# Mutations in a nanobody modelled against a CARD domain-containing protein

Target, the CARD domain-containing protein of Neogobius melanostomus: MILELCCRGLRAPGRGHFVDRHQIELIKRVSNINPILDHLLKEEVLTQEQYDQARAIPTTQDKMRFLFRGPLKAGELSKDKLLSALEKEEKYLIKDLRGKK

Starting nanobody, numbered sequentially along the chain: QVQLVESGGGLVQAGGSLRLSCAASGNLPEPYYVGWYRQTPGSQRELVATIIIVRSRGAGNTNYVDSVKGRFTISGDNAKNTVYLQMSSLKPEDTAVYYCNLLQLDDESDSLLNYWGQGTQVTVSS

Predicted structure:
């Protein structure tokens, strides 16, 4: 578990979760937000109500802020699922952020 | 603390009109997002319409689900901290409890403020 997460750049002891460490860049640079929201609904990170609320927000930046300030506070598993969606839908962004450490 | 009170629901015949109000009380820094949702028994709440409220402009962008486009209009009155849903050409399938929802991304506290009203019943008879 911890070694696998560490190898994928998700979390290391004493550093916090990857999505938290890169929160500002993710808010600023994520563009393909609707497929990410779809993934989070399917993985039960978002309830249908939360999904509808997120879809109603007009900007991608505020959709990302909604995630960080609401649903992702549920815990580390939710953040793992966000990272998985980002790896699928924003692979070059995630590759870039991993290179920056 | 924000409280939302919906009003304006009632019984109306098909083809008729109603105006719902969502009045917000308390300190309400801008910008914020208001949505009208509706719910029938045994179903989840579904989105109907949204509006952004911005201090310098009052009401901003609006959006509607397809089933209400051209029939419903969402608008805001910043002086009264109130958002309206004007419903016209009502159909029996519009029968539901209507809720307003207020979301605010409060940058000062880095938090999400998410408020729901109690709901107002709309019943459209055939």
């Amino acid at each position: 578990m911890i070694l696998e997460l560490c190898c994928r750049g998700l979390r290391a002891p004493g550093r916090g979760h990857f999505v938290d460490r890169h929160q500002i860049e993710l808010i600023k640079r994520v563009s393909n937000i609707n497929p990410i929201l779809d993934h989070l609904l399917k993985e039960e990170v978002l309830t249908q109500e939360q999904y509808d609320q997120a879809r109603a927000i007009p900007t991608t930046q505020d959709k990302m802020r909604f995630l960080f300030r609401g649903p992702l506070k549920a815990g580390e598993l939710s953040k793992d699922k966000l990272l998985s969606a980002l790896e699928k839908e924003e692979k070059y962004l995630i590759k870039d952020l991993r290179g920056k450490k | 603390q924000v409280q939302l009170v919906e009003s304006g629901g009632g019984l109306v015949q098909a083809g008729g009109s109603l105006r719902l109000s969502c009045a917000a009380s308390g300190n309400l820094p801008e910008p914020y997002y208001v949505g009208w949702y509706r719910q029938t028994p045994g179903s989840q709440r579904e989105l109907v319409a949204t509006i952004i409220i911005v201090r310098s402009r009052g009401a901003g962008n609006t959006n509607y689900v397809d089933s209400v486009k051209g029939r419903f209009t969402i608008s805001g009155d910043n002086a009264k901290n109130t958002v309206y849903l004007q419903m016209s050409s009502l159909k029996p399938e519009d029968t539901a409890v209507y809720y307003c929802n207020l979301l605010q991304l409060d940058d000062e506290s880095d938090s999400l403020l998410n408020y729901w009203g109690q709901g107002t019943q709309v019943t459209v008879s055939s």

All structures and effects on binding described here are computational predictions, not measurements.

Mutant 1. N101S+L103Y altered the nanobody's CDR3, where N101 hydrogen-bonded to target Q53 and L103 packed against target Q53, I57 and F66. It ranked far worse than the starting design, which remained the incumbent. No reliable binding mode emerged. Serine may have been too short to reach Q53, or tyrosine too bulky for the leucine's site.

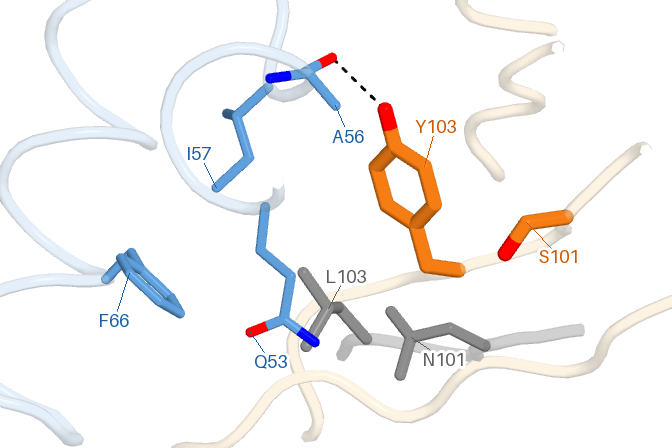
N101S+L103Y near target Q53, I57 and F66, with old side chains gray, new ones orange and target residues blue. Throughout, dashed lines are the polar contacts of just the one model drawn; some don't hold up in repeat predictions, and the text doesn't count them.

Mutant 2. Y33A+N101G+S111N replaced CDR1 Y33, which lay against target P58 and hydrogen-bonded to target D62, along with N101 and CDR3 S111, which grazed target R69. The modelled interface deteriorated sharply, leaving the nanobody's placement uncertain. Removing an aromatic ring and two hydrogen-bonding groups probably cost too much contact.

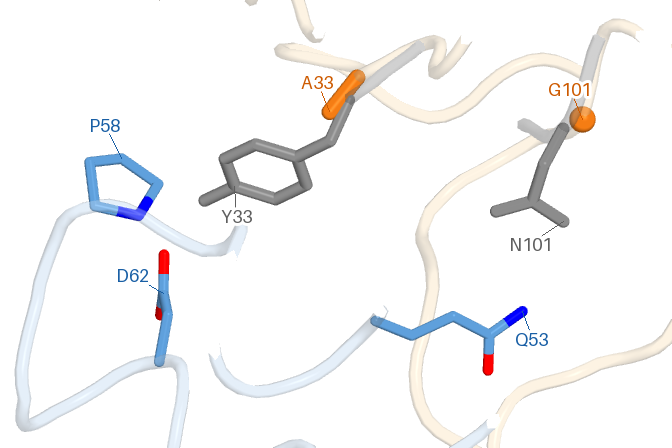
Y33A+N101G overlaid on the incumbent's pose, near target Q53, P58 and D62.

Mutant 3. Y33N+T50I+N114D changed the same tyrosine, CDR2 T50, which rested on target A56, and CDR3 N114, a second hydrogen-bond partner of target Q53. Predicted affinity was much lower, and no dependable complex formed. Asparagine presumably could not cover P58 as tyrosine had, although any of the three mutations could have contributed.

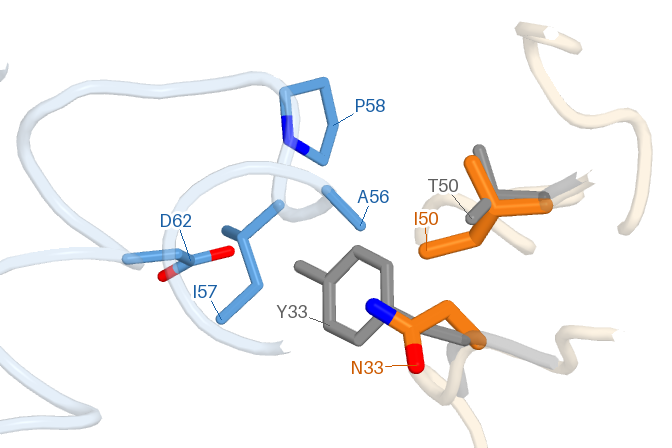
Y33N+T50I overlaid on the incumbent's pose, near target A56, P58 and D62.

Mutant 4. In D110N+N114G, the original CDR3 residues made a salt bridge to target R69 and a hydrogen bond to target Q53, respectively. This mutant ranked far worse and had no well-defined orientation. Glycine may have loosened the loop, but its effect could not be separated from that of the lost charge.

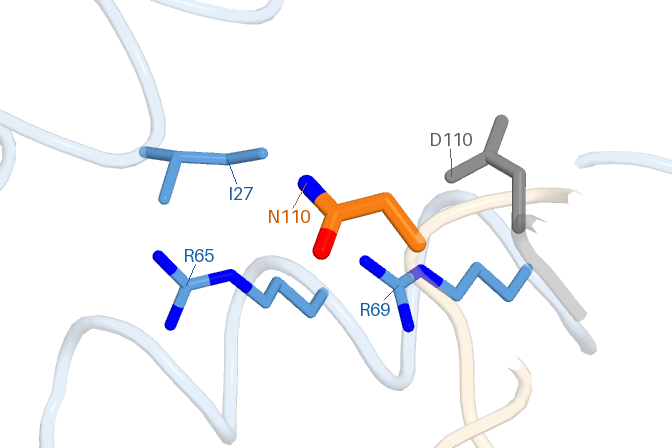
D110N overlaid on the incumbent's pose, near target R65 and R69.

Mutant 5. D110Y+S111Q+N114K replaced two nanobody residues beside target R69 and one bonded to target Q53. The modelled interface deteriorated severely, with no trustworthy docking. Three larger side chains may have crowded the loop, and its more positive charge may have suited target R69 and K73 poorly.

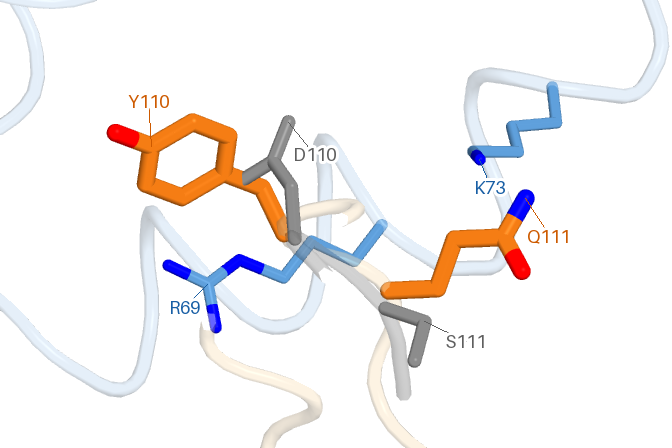
D110Y+S111Q overlaid on the incumbent's pose, near target R69 and K73.

Mutant 6. Y33R+S111T exchanged the tyrosine on target P58 and D62 and the serine at the edge of target R69. Predicted affinity was far lower, and the binding mode was unresolved. Arginine could in principle pair with D62, but probably made a poor substitute for a ring lying against proline.

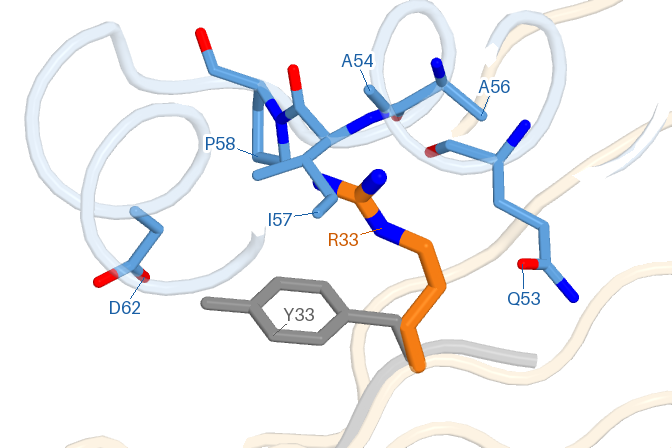
Y33R overlaid on the incumbent's pose, near target I57, P58 and D62.

Mutant 7. I52V+N101A+D110V shortened CDR2 I52, which touched target P58, and replaced polar partners of target Q53 and R69. It ranked much worse, without a credible complex. Neither alanine nor valine has a hydrogen-bonding side chain, so two polar contacts were likely lost together.

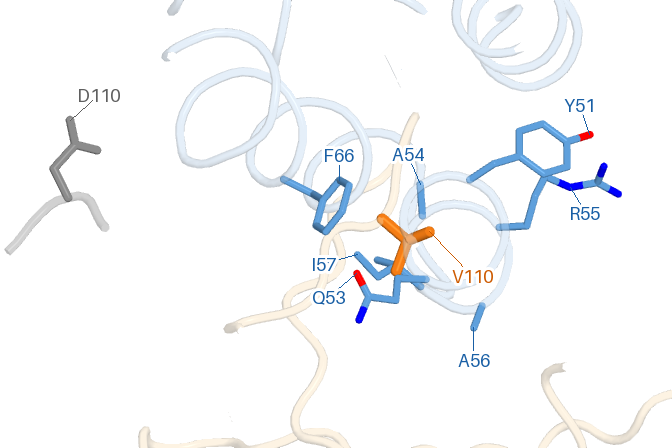
D110V overlaid on the incumbent's pose, with target residues including Q53, I57 and F66.

Mutant 8. I52M+L105N changed the isoleucine on target P58 and CDR3 L105, which packed against target D62, R65 and R69. A large deterioration of the modelled interface followed, and placement became unreliable. Those charged target residues also offer hydrocarbon surface, which a small polar asparagine may have covered poorly.

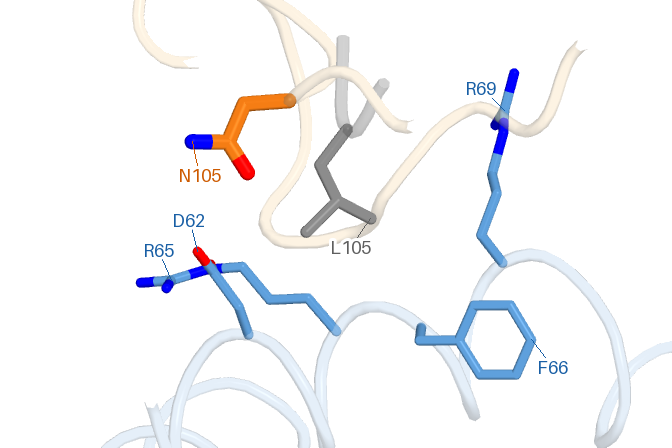
L105N near target D62, R65, F66 and R69.

Mutant 9. Y33Q+D107E replaced the tyrosine on target P58 and D62 and lengthened CDR3 D107, another salt-bridge partner of target R69. The pair ranked far worse, with no settled binding mode. Since glutamate retained the charge, the missing ring was a plausible cause, though the longer acid might also have fitted badly.

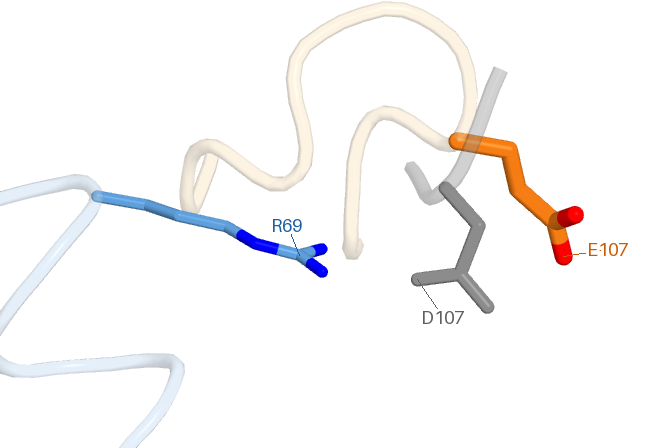
D107E overlaid on the incumbent's pose, near target R69.

Mutant 10. D110E+S111N enlarged the aspartate paired with target R69 and the serine that skimmed it. Predicted affinity was essentially unchanged, and the incumbent stayed. E110 only brushed target R69 and K73, N111 hydrogen-bonded to K73, and nanobody I52 lost contact with target P58. The new bond may have offset these losses, and the salt bridge at position 110 appeared dispensable.

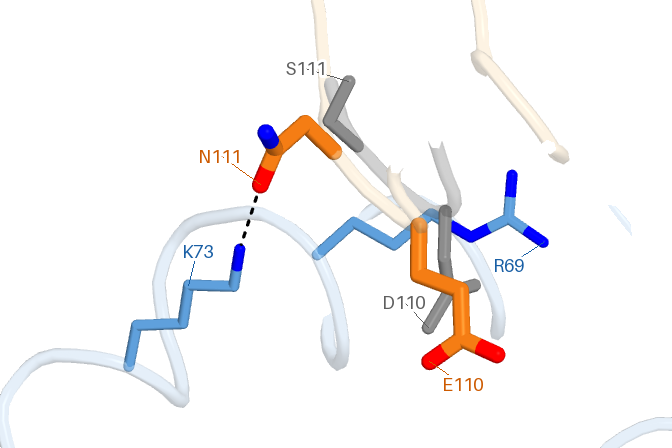
D110E+S111N near target R69 and K73.

Mutant 11. Y33D+D110T removed the tyrosine contacting target P58 and D62 and the aspartate bridging to target R69. The modelled interface deteriorated greatly, and no convincing arrangement was found. Besides lacking the ring, D33 would have brought a negative charge near D62, probably repelling it.

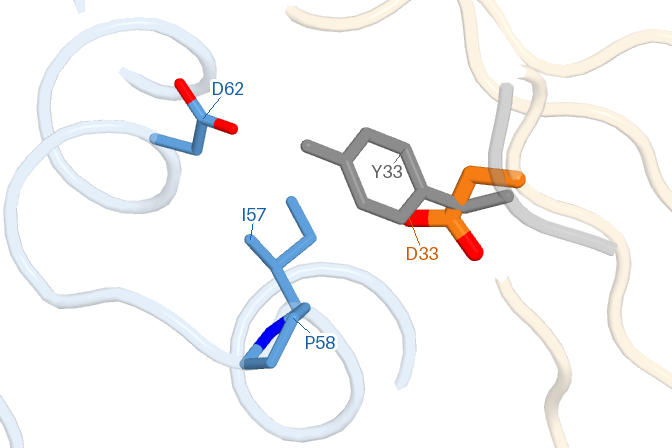
Y33D overlaid on the incumbent's pose, near target I57, P58 and D62.

Mutant 12. E30D+L105F+D110N changed CDR1 E30, which had no persistent target contact, the leucine on target D62, R65 and R69, and the aspartate paired with R69. It ranked about level with the incumbent and was not retained. D30 stayed unengaged, F105 packed against target D62, R65 and F66, and N110 hydrogen-bonded to R69. Nanobody framework L47 also gained contact with target D52. An aromatic ring and a neutral amide thus seemed acceptable here.

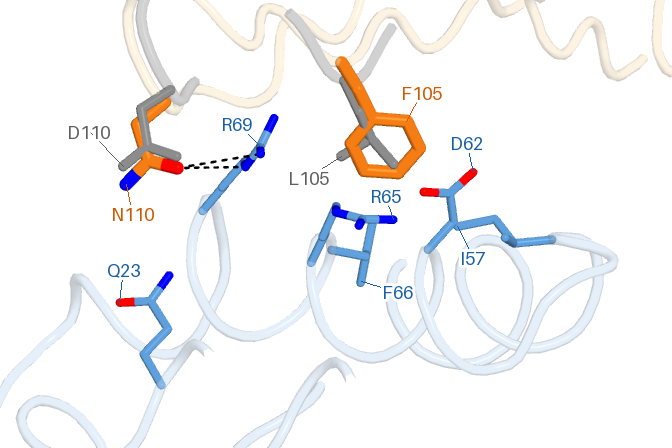
L105F+D110N near target D62, R65, F66 and R69.

Mutant 13. L105D+D107F replaced the leucine lying on target D62, R65 and R69 and the nearby aspartate paired with R69. Predicted affinity was much lower, with the nanobody's position left in doubt. The mutations likely put an acid beside D62 where nonpolar packing was needed, while also removing a salt bridge.

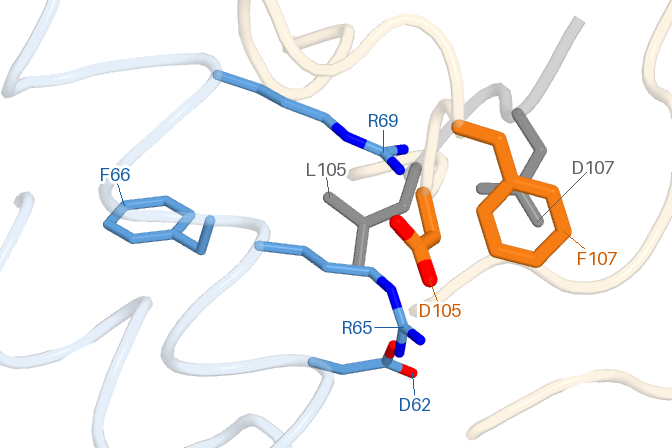
L105D+D107F overlaid on the incumbent's pose, near target D62, R65, F66 and R69.

Mutant 14. P31K+L105F+D110N combined the two CDR3 mutations of mutant 12, beside target D62, R65 and R69, with replacement of CDR1 P31, which lacked a lasting target contact. The modelled interface improved, and this became the incumbent. K31 formed a salt bridge with target D62, F105 covered target D62, R65, F66 and R69, and N110 hydrogen-bonded to R69. Nanobody Y33 gained packing against target I57. Comparison with mutant 12 pointed to the lysine's charge pairing as the likely gain, although that mutant also carried E30D.

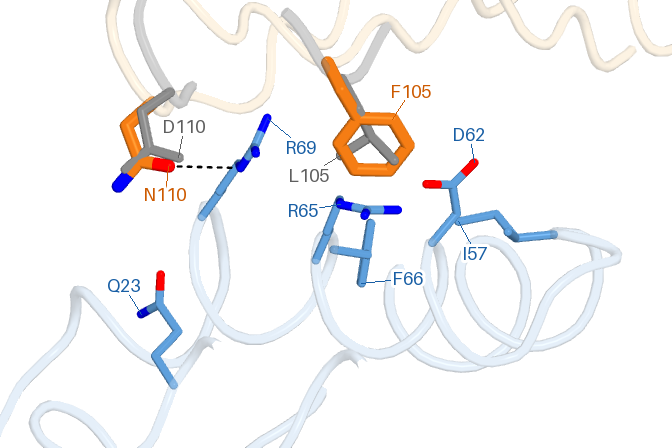
L105F+D110N beside target D62, R65, F66 and R69.

Mutant 15. P29L+V54I altered a CDR1 and a CDR2 residue, neither in regular contact with the target. It ranked better than the incumbent, and both mutations were carried forward. Neither new side chain engaged the target, and nanobody Y33 lost its contact with target I57. The contacts did not explain the gain, which may have reflected loop conformation.

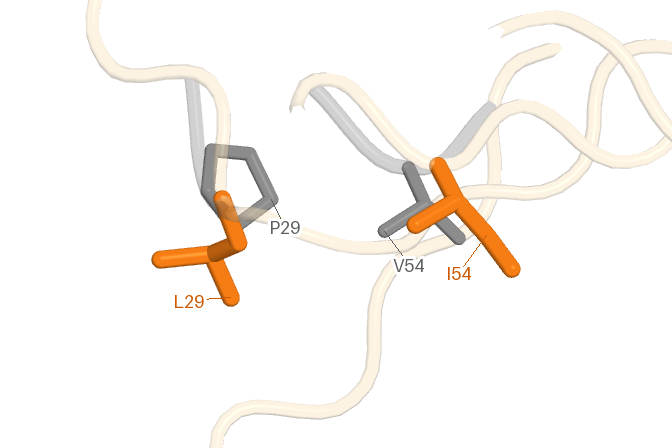
P29L+V54I, with no target residue close enough to be drawn.

Mutant 16. F105K+L112R changed the phenylalanine spanning target D62, R65, F66 and R69, and CDR3 L112, which packed against F66 and R69. Predicted affinity was far lower, and no reliable complex remained. Two positive charges probably repelled the target arginines and deprived F66 of nonpolar neighbours.

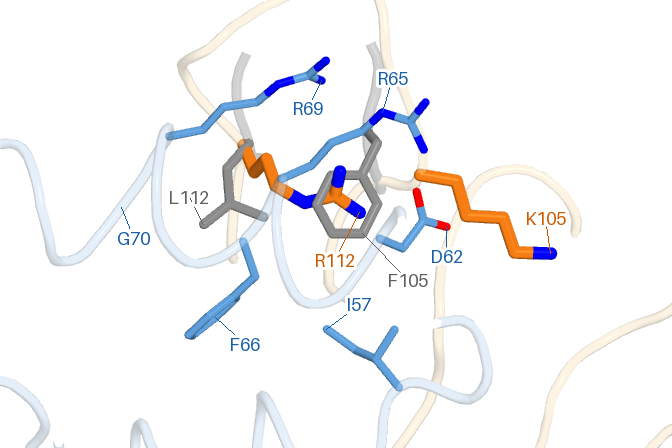
F105K+L112R overlaid on the incumbent's pose, near target D62, R65, F66 and R69.

Mutant 17. I52P+N114I replaced I52, which by now made no consistent target contact, and the asparagine hydrogen-bonded to target Q53. The modelled interface improved, making this the new incumbent. P52 packed against target P58, I114 only grazed Q53, and nanobody Y33 regained target I57. Closer packing around the target's I57–P58 loop may have outweighed the lost hydrogen bond, but neither mutation was tested alone.

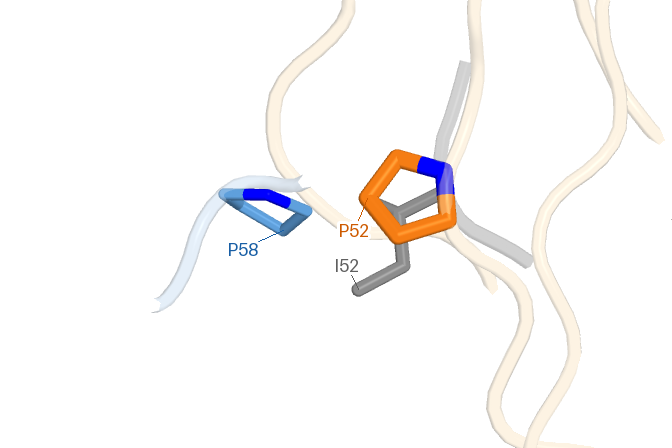
I52P beside target P58.

Mutant 17 was the best design overall. It carried P29L+P31K+I52P+V54I+L105F+D110N+N114I, ranked far better than the starting nanobody and had a confidently predicted interface.

Final sequence: QVQLVESGGGLVQAGGSLRLSCAASGNLLEKYYVGWYRQTPGSQRELVATIPIIRSRGAGNTNYVDSVKGRFTISGDNAKNTVYLQMSSLKPEDTAVYYCNLLQFDDESNSLLIYWGQGTQVTVSS

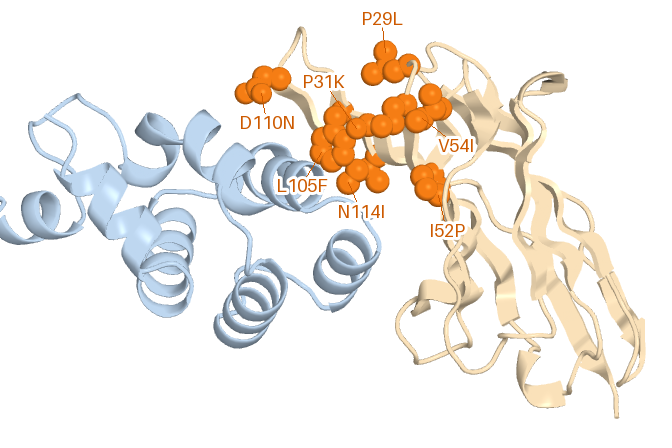
The final complex, with the target pale blue, the nanobody pale orange and side chains differing from the start as orange spheres.

The predictions favored a binder that covered the target's I57–P58 loop and the helical face from D62 to R69. At the loop, nanobody Y33 supplied a ring for packing and a hydrogen bond to target D62, supported by P52 on target P58, L103 on target I57 and T50 on target A56. A lysine at nanobody position 31 complemented D62. On the helix, nonpolar side chains were preferred at nanobody positions 105 (phenylalanine or leucine) and 112 (leucine), while target R69 was held by the acid D107 and a hydrogen bond from N110. Nanobody framework residues completed the interface, with R45 and W116 on target E49, Q44 on target Q48 and Y37 on target Q53.

The predictions disfavored every mutant that replaced nanobody Y33 or N101, or put a polar or charged residue at position 105, including the one that also placed arginine at 112. Each carried several mutations, so these remain cautions about combinations. By contrast, the salt bridge from position 110 and the hydrogen bond from position 114 could both be given up, provided, it seemed, that the nonpolar packing was preserved.